Interviewer: The target is a 4Fe-4S Mo/W bis-MGD-type domain-containing protein from Bacillota, possibly just one domain: MTRDIICTACPMGCPVTVELGENNAVLSVRGNQCKRGEKYAVAECTNPMRSLTSTVKVKGGVNPLVPVRSAKPVPKHLMLECMKIINAAEVAAPAAIGTVVVENILGTGVDIITTGSCPAKE

The starting minibinder has 88 residues: SREKLIRFLREFDNLEDEERGKAAYEAFVQFGIEEVSRAFQSAGIENEDIYEQLERLGEAKGNRQMMFAAAMAFFQIVDYEELRKLRE

In silico complex, binder last:
């Protein structure tokens, strides 16, 4: 199986092709113009990490939601479970930017924090 | 079209974080929330989190920052298996 990845490790943005075998074993890497591109493509194919962006419910706010993000990237394979936790969470208005809504989500060491504010209704 | 939506969803993971956010927002502007919902329902996709994210996207309507975050959230949880069901 092959995967085509655009390398972001250097400003060239090289297209890199990674051939994967059984158990996610990397068989070959081609198209990279530098060794950083090779390492980036391997990591992306074997243990992808993603920034998480979402919304969380607000109780008593002028808006029904507030935007949130993960403080650091989380493993992609945990994304759905993270989203389930965030969807079930709620924050009381007023909510300030940078408020931790979920601490240490799924034991990853990563907090989910607000990226916007929400004043309380009168 | 449905075919264009499916191809877009399959390529979403290859985008950089900044581009993913822009692409996510533009996809809902282009396809509409109702059209995406109908496609997922027609494919028999039962993941409640997907439909909850579509509802959140509807609640975010009219607020650009919230629409951006809700669209990102939706595309973050759609995986390859669900995309395959959409094709069928």

Where do they meet?

Designer: Binder helices 4 and 5 cover the target's strands around T53 and P67 and its helical stretch from K76 to N87. Helices 1 and 2 lie near target R50, S51 and K76. Every structure and outcome here is computed, not measured.

Interviewer: What does D to E at position 13 do?

Designer: Binder D13, in helix 1, forms a salt bridge with target K76. The prediction is essentially unchanged, so the starting design stays. Glutamate makes no steady contact, suggesting that this bridge contributes little here.

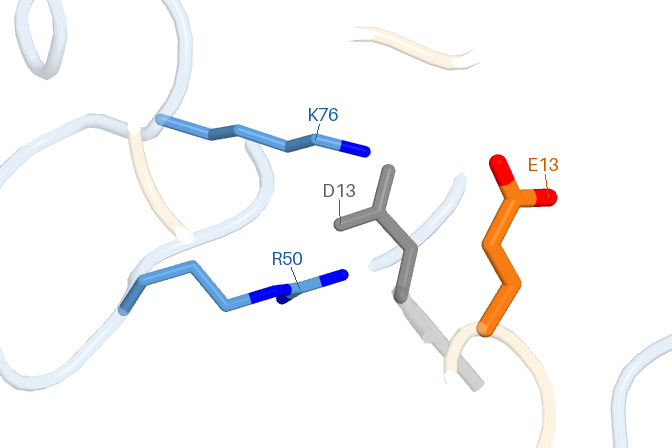
D to E at position 13 near target R50 and K76, with the old side chain gray, the new orange and target residues blue. The close-ups each come from a single predicted structure, whose polar contacts are dashed; the text goes by what most predictions agree on, which may be fewer bonds.

Interviewer: And M to T at position 72?

Designer: This helix 5 methionine rests against target T53. The predicted gain is large, making this variant the current lead. Threonine keeps that contact, and binder D13 adds a salt bridge to target R50. A compact side chain may let the helix settle better against the strand.

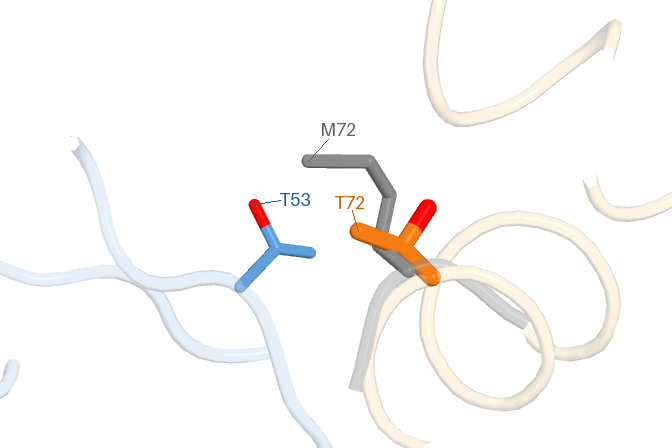
M to T at position 72, beside target T53.

Interviewer: What about D to E at position 49?

Designer: The aspartate, in helix 4, lies against target L80 and K84. The modelled interface improves, and the change is carried forward. Glutamate retains both contacts and hydrogen-bonds to target N87, probably thanks to its extra reach.

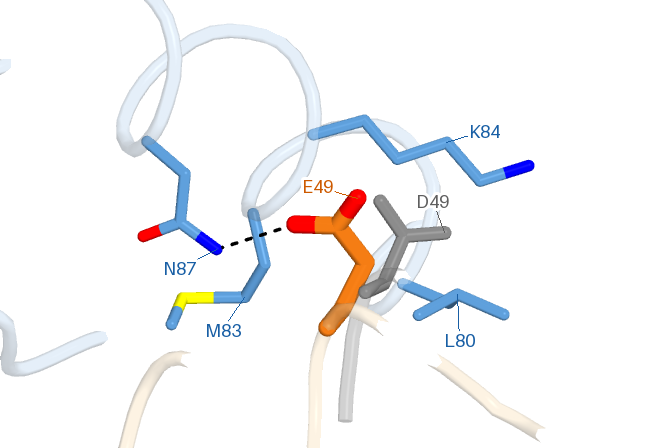
D to E at position 49, with target L80, M83, K84 and N87.

Interviewer: Suppose we change R to L at position 56.

Designer: From helix 4, this arginine hydrogen-bonds to the side chains and backbones of target T55 and N87 and touches L65, despite the positive K57 nearby. The variant is predicted to bind much worse. Leucine keeps only the L65 contact, and binder E49 loses its bond to target N87. The polar network appears to outweigh any repulsion.

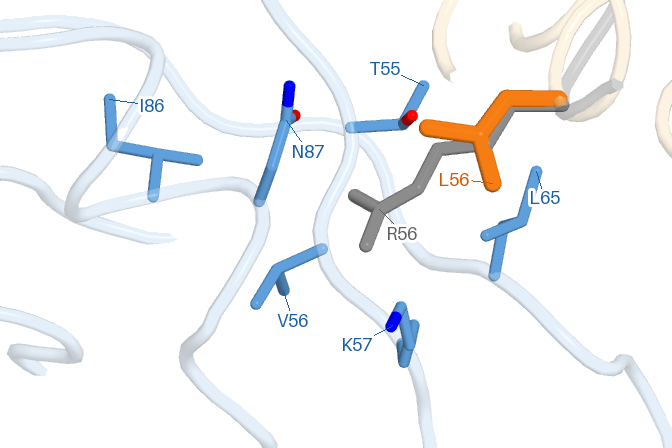
R to L at position 56, among target T55, K57, L65 and N87.

Interviewer: How about A to V at position 60?

Designer: That helix 4 alanine has no steady target contact. The prediction barely moves, so alanine stays. Valine only grazes target L65, probably too lightly to matter.

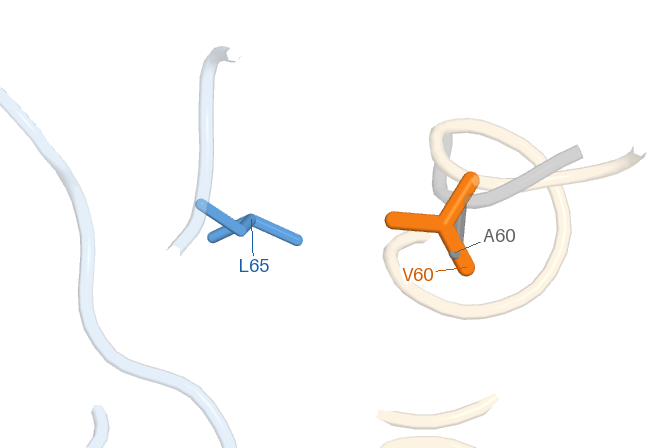
A to V at position 60, near target L65.

Interviewer: And E to H at position 52?

Designer: Binder E52, also in helix 4, leans on target N87. The two designs come out about level, and the current lead stands. Histidine makes the same contact, so negative charge seems unnecessary here.

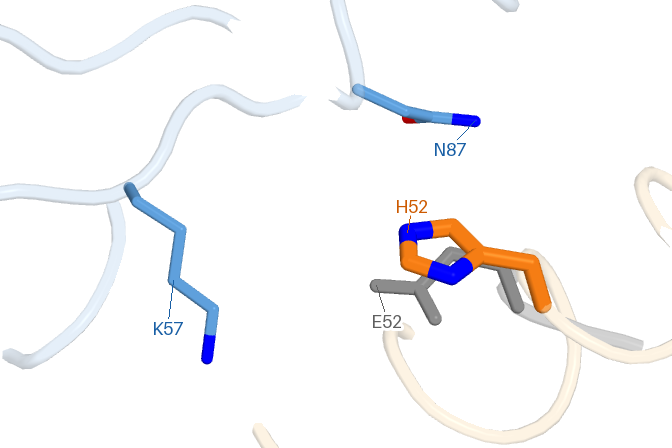
E to H at position 52, with target K57 and N87.

Interviewer: What happens with E to Q at position 49?

Designer: The glutamate touches target L80 and K84 and bonds to N87. There is no clear predicted difference, and glutamate remains. Glutamine preserves all three interactions, suggesting that length and hydrogen bonding matter more than charge.

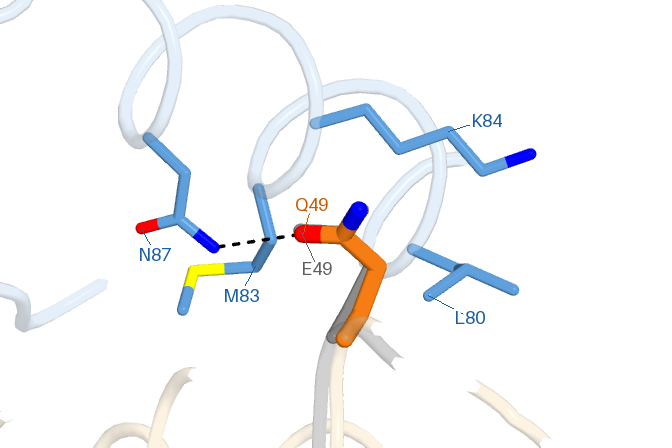
E to Q at position 49, with target L80, M83, K84 and N87.

Interviewer: Take N to D at position 47 together with A to G at position 70.

Designer: Binder N47, in a loop, brushes target L80, while A70 in helix 5 brushes target T55. The modelled interface deteriorates sharply. Aspartate presses on L80, glycine still skims T55, and binder E49 loses its bond to target N87. Charge beside a leucine or a glycine-loosened helix could be responsible, but the effects cannot be separated.

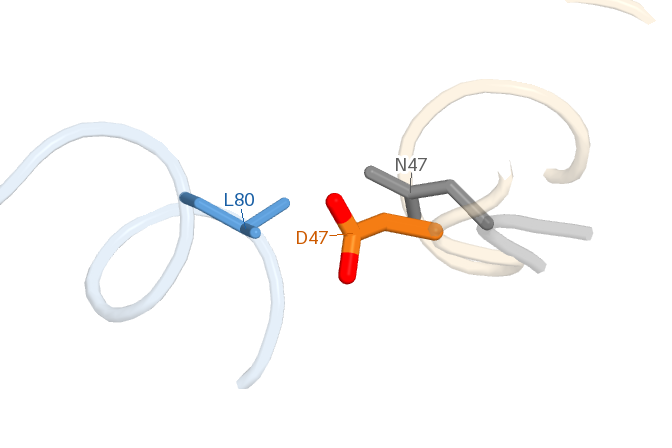
N to D at position 47, beside target L80.

Interviewer: What of A to L at position 70 with I to F at position 77?

Designer: Binder A70 hardly reaches target T55, and I77, further along helix 5, sits against target M83. Together they give a large predicted loss. Leucine now meets T55, and phenylalanine spans target M79, L80 and M83. However, binder E49 shifts its contacts and D13 loses its bridge to target K76. Bulk at either position may displace the binder.

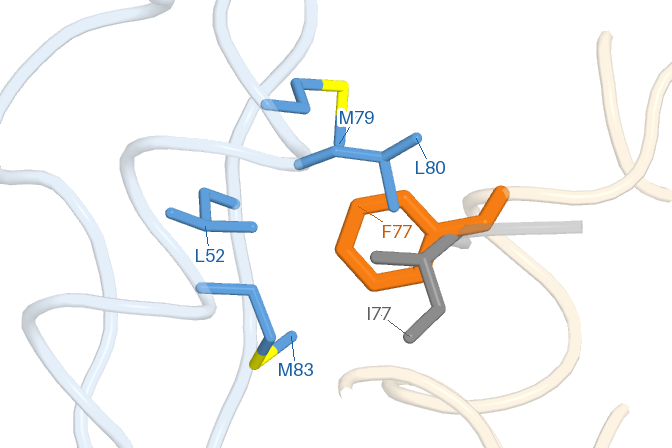
I to F at position 77, with target L52, M79, L80 and M83.

Interviewer: How does D to E at position 13 fare in the current lead?

Designer: Here the aspartate bridges target R50 and K76, close to the target's negative E44. This time the variant is predicted to bind worse. Glutamate keeps both bridges, so the contacts do not explain why. A change's effect can evidently depend on the surrounding design.

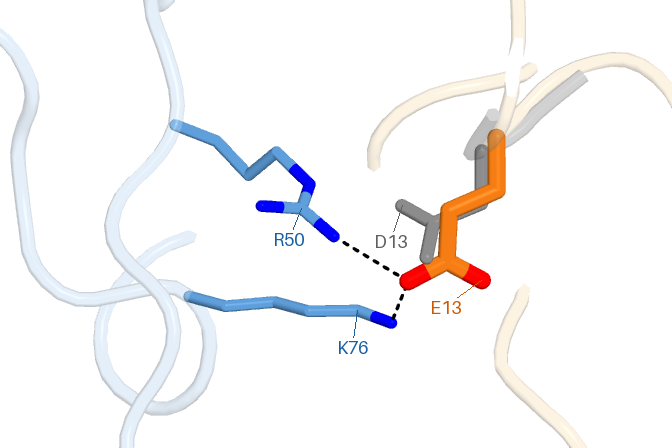
D to E at position 13, with target R50 and K76.

Interviewer: Consider E to L at position 59 plus A to S at position 73.

Designer: Binder E59, in helix 4, lightly touches target P64 and L65, and A73, in helix 5, nestles against target S54. The predicted loss is large. No reliable binding arrangement emerges, so there are no new contacts to interpret, and neither change can be singled out.

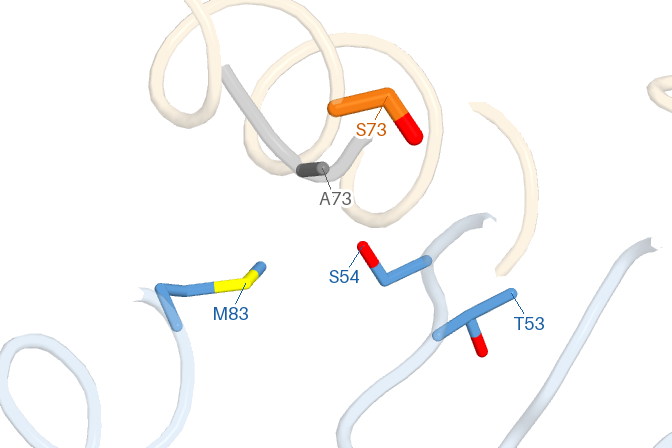
A to S at position 73, with target T53, S54 and M83.

Interviewer: And A to L at position 69?

Designer: This helix 5 alanine sits against target P67. Predicted binding is far worse. Leucine still touches the proline, but binder Q65 loses both its own contact there and its hydrogen bond to the backbone of target T115. The larger side chain probably props the helix away.

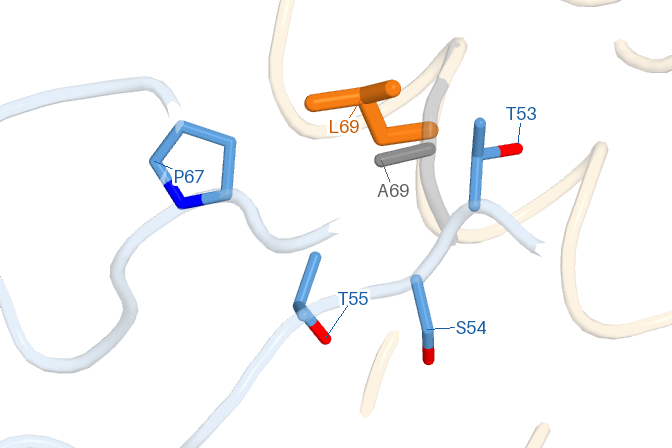
A to L at position 69, with target T53, S54, T55 and P67.

Interviewer: What follows from R to E at position 20?

Designer: Binder R20, in helix 2, is near the similarly charged target R50. Reversing the charge brings a predicted loss. Glutamate finds no steady partner, binder D13 loses both salt bridges, and D17 loses its hydrogen bond to target S51. Arginine may help position those acidic neighbours.

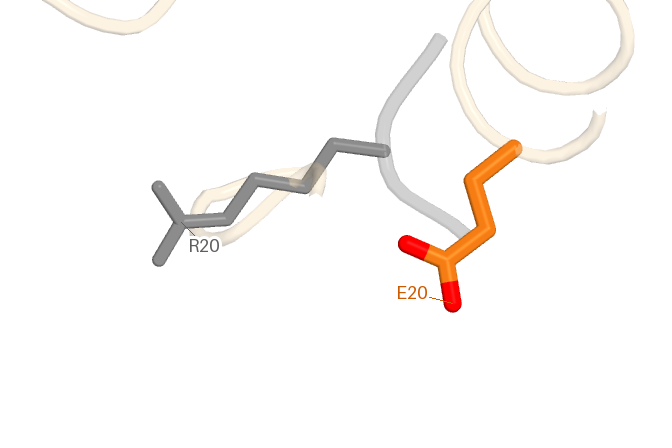
R to E at position 20, with the old binder laid onto the new pose.

Interviewer: How about Q to V at position 76?

Designer: This helix 5 glutamine lies against target L52 and M79 and hydrogen-bonds to the backbone of T53. The modelled interface deteriorates greatly, with no dependable pose left. Valine is shorter and cannot make that bond, so it may remove an anchor.

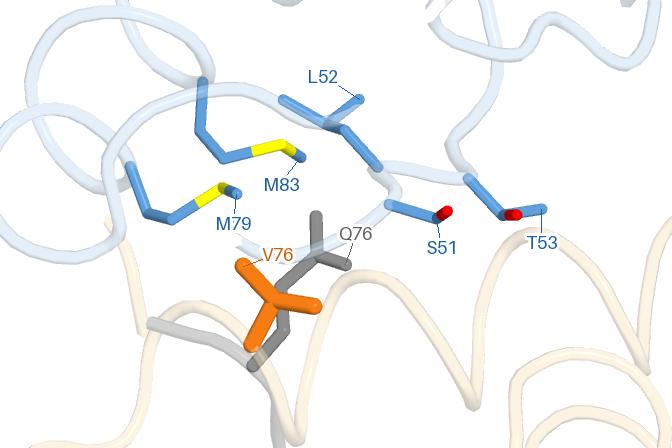
Q to V at position 76, with target L52, T53, M79 and M83.

Interviewer: And R to S at position 20?

Designer: Again the starting point is the arginine near target R50. Serine produces a large predicted loss. It makes no steady contact, and the same interactions of binder D13 and D17 disappear. Since neutral and negative replacements both disrupt them, a supporting role for arginine looks plausible.

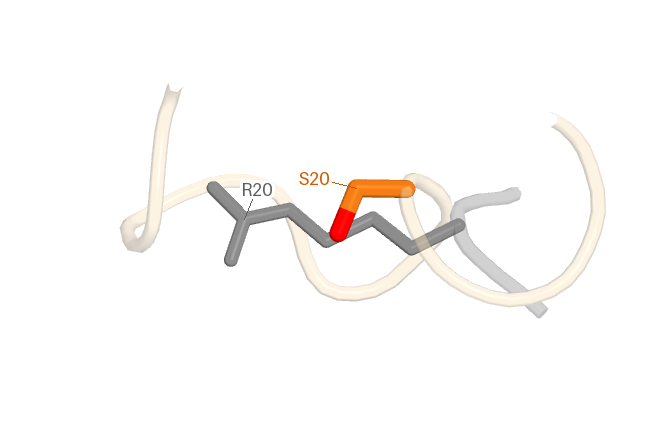
R to S at position 20, with the old binder laid onto the new pose.

Interviewer: What about N to L at position 47 with R to A at position 56?

Designer: The asparagine grazes target L80, and the arginine bonds to target T55 and N87. The pair is predicted to bind worse. Leucine has no steady contact, alanine barely reaches target T55 and L65, and binder E49 and Q53 lose their bonds to target N87. New backbone bonds form at target R50 and S51. Losing arginine is the likelier cause, given its earlier replacement, though position 47 may contribute.

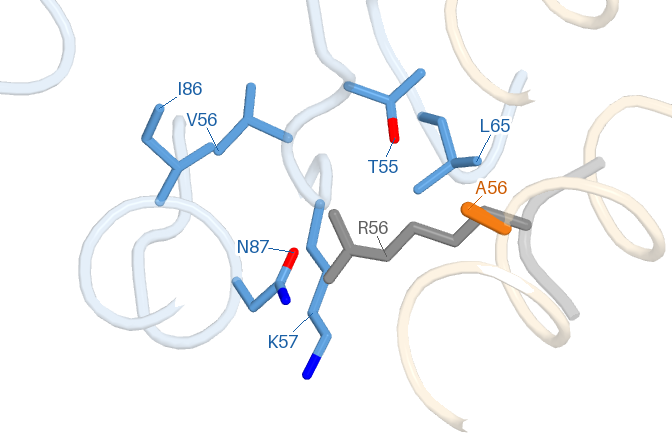
R to A at position 56, among target T55, K57, L65 and N87.

Interviewer: Suppose we change A to G at position 69.

Designer: That is the alanine against target P67. The modelled interface deteriorates markedly. Glycine leaves the proline and only skims target T53, S54 and T55, while binder Q65 loses its bond to target T115. With leucine also disfavored, a methyl group seems to fit this space while keeping the helix firm.

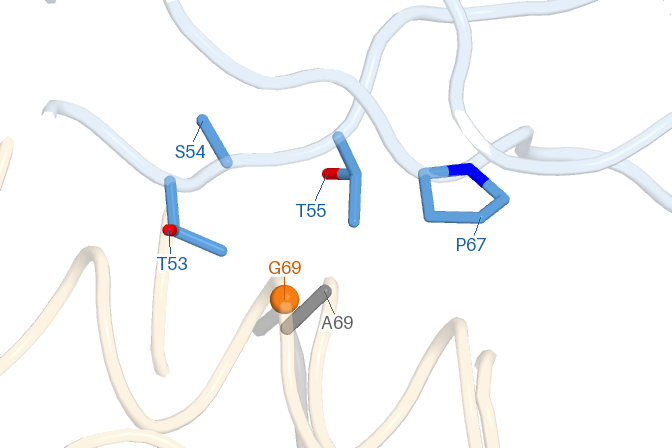
A to G at position 69, with target T53, S54, T55 and P67.

Interviewer: And L to I at position 5 with M to L at position 66?

Designer: Binder L5, in helix 1, has no steady target contact, while M66, in helix 5, lies on target L65 and V66. The result is a predicted gain, and both changes enter the current lead. I5 stays off the interface, but L66 covers target N63, L65, V66 and P67. That broader packing may explain the gain, although neither change is tested alone.

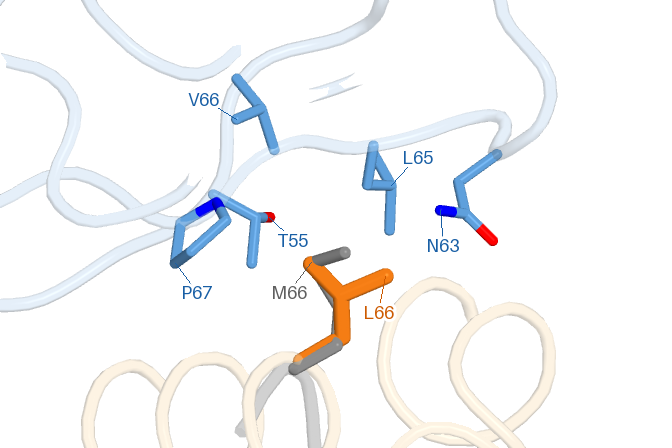
M to L at position 66, with target N63, L65, V66 and P67.

Interviewer: Which design is best overall?

Designer: That one, carrying I5, E49, L66 and T72. Its modelled interface is confident, and it is predicted to bind far better than the start: SREKIIRFLREFDNLEDEERGKAAYEAFVQFGIEEVSRAFQSAGIENEEIYEQLERLGEAKGNRQLMFAAATAFFQIVDYEELRKLRE

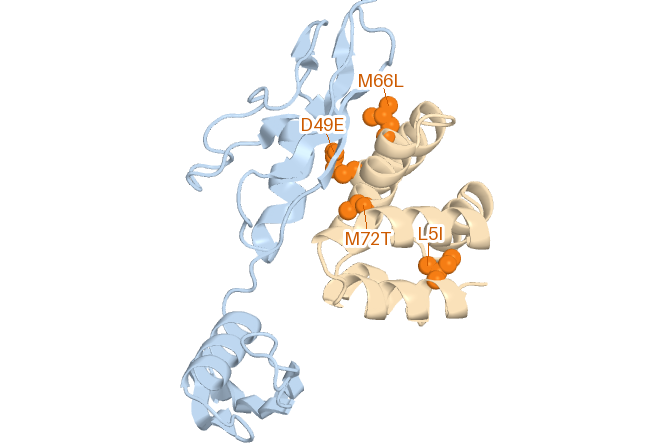
The final complex, with the target pale blue, the binder pale orange and side chains differing from the start as orange spheres.

Interviewer: So what does this target want from a binder?

Designer: The predictions favor a close-fitting helix 5, with threonine at 72 against target T53, alanine at 69 against P67, and glutamine at 76 bonding to the T53 backbone. Leucine at 66 appears to suit the neighbouring hydrophobic strand. On helix 4, they favor arginine at 56 linking target T55 and N87, and glutamate or glutamine at 49 reaching N87. They also favor keeping binder D13 and R20 near target R50, while positions 52 and 60 tolerate the replacements tried.

They disfavor leucine or glycine at 69, stripping the hydrogen bonds from 56 or 76, and replacing R20 merely because it faces a like charge. Evidence from paired changes, which is less certain, also argues for retaining A70, A73 and I77 in the binder.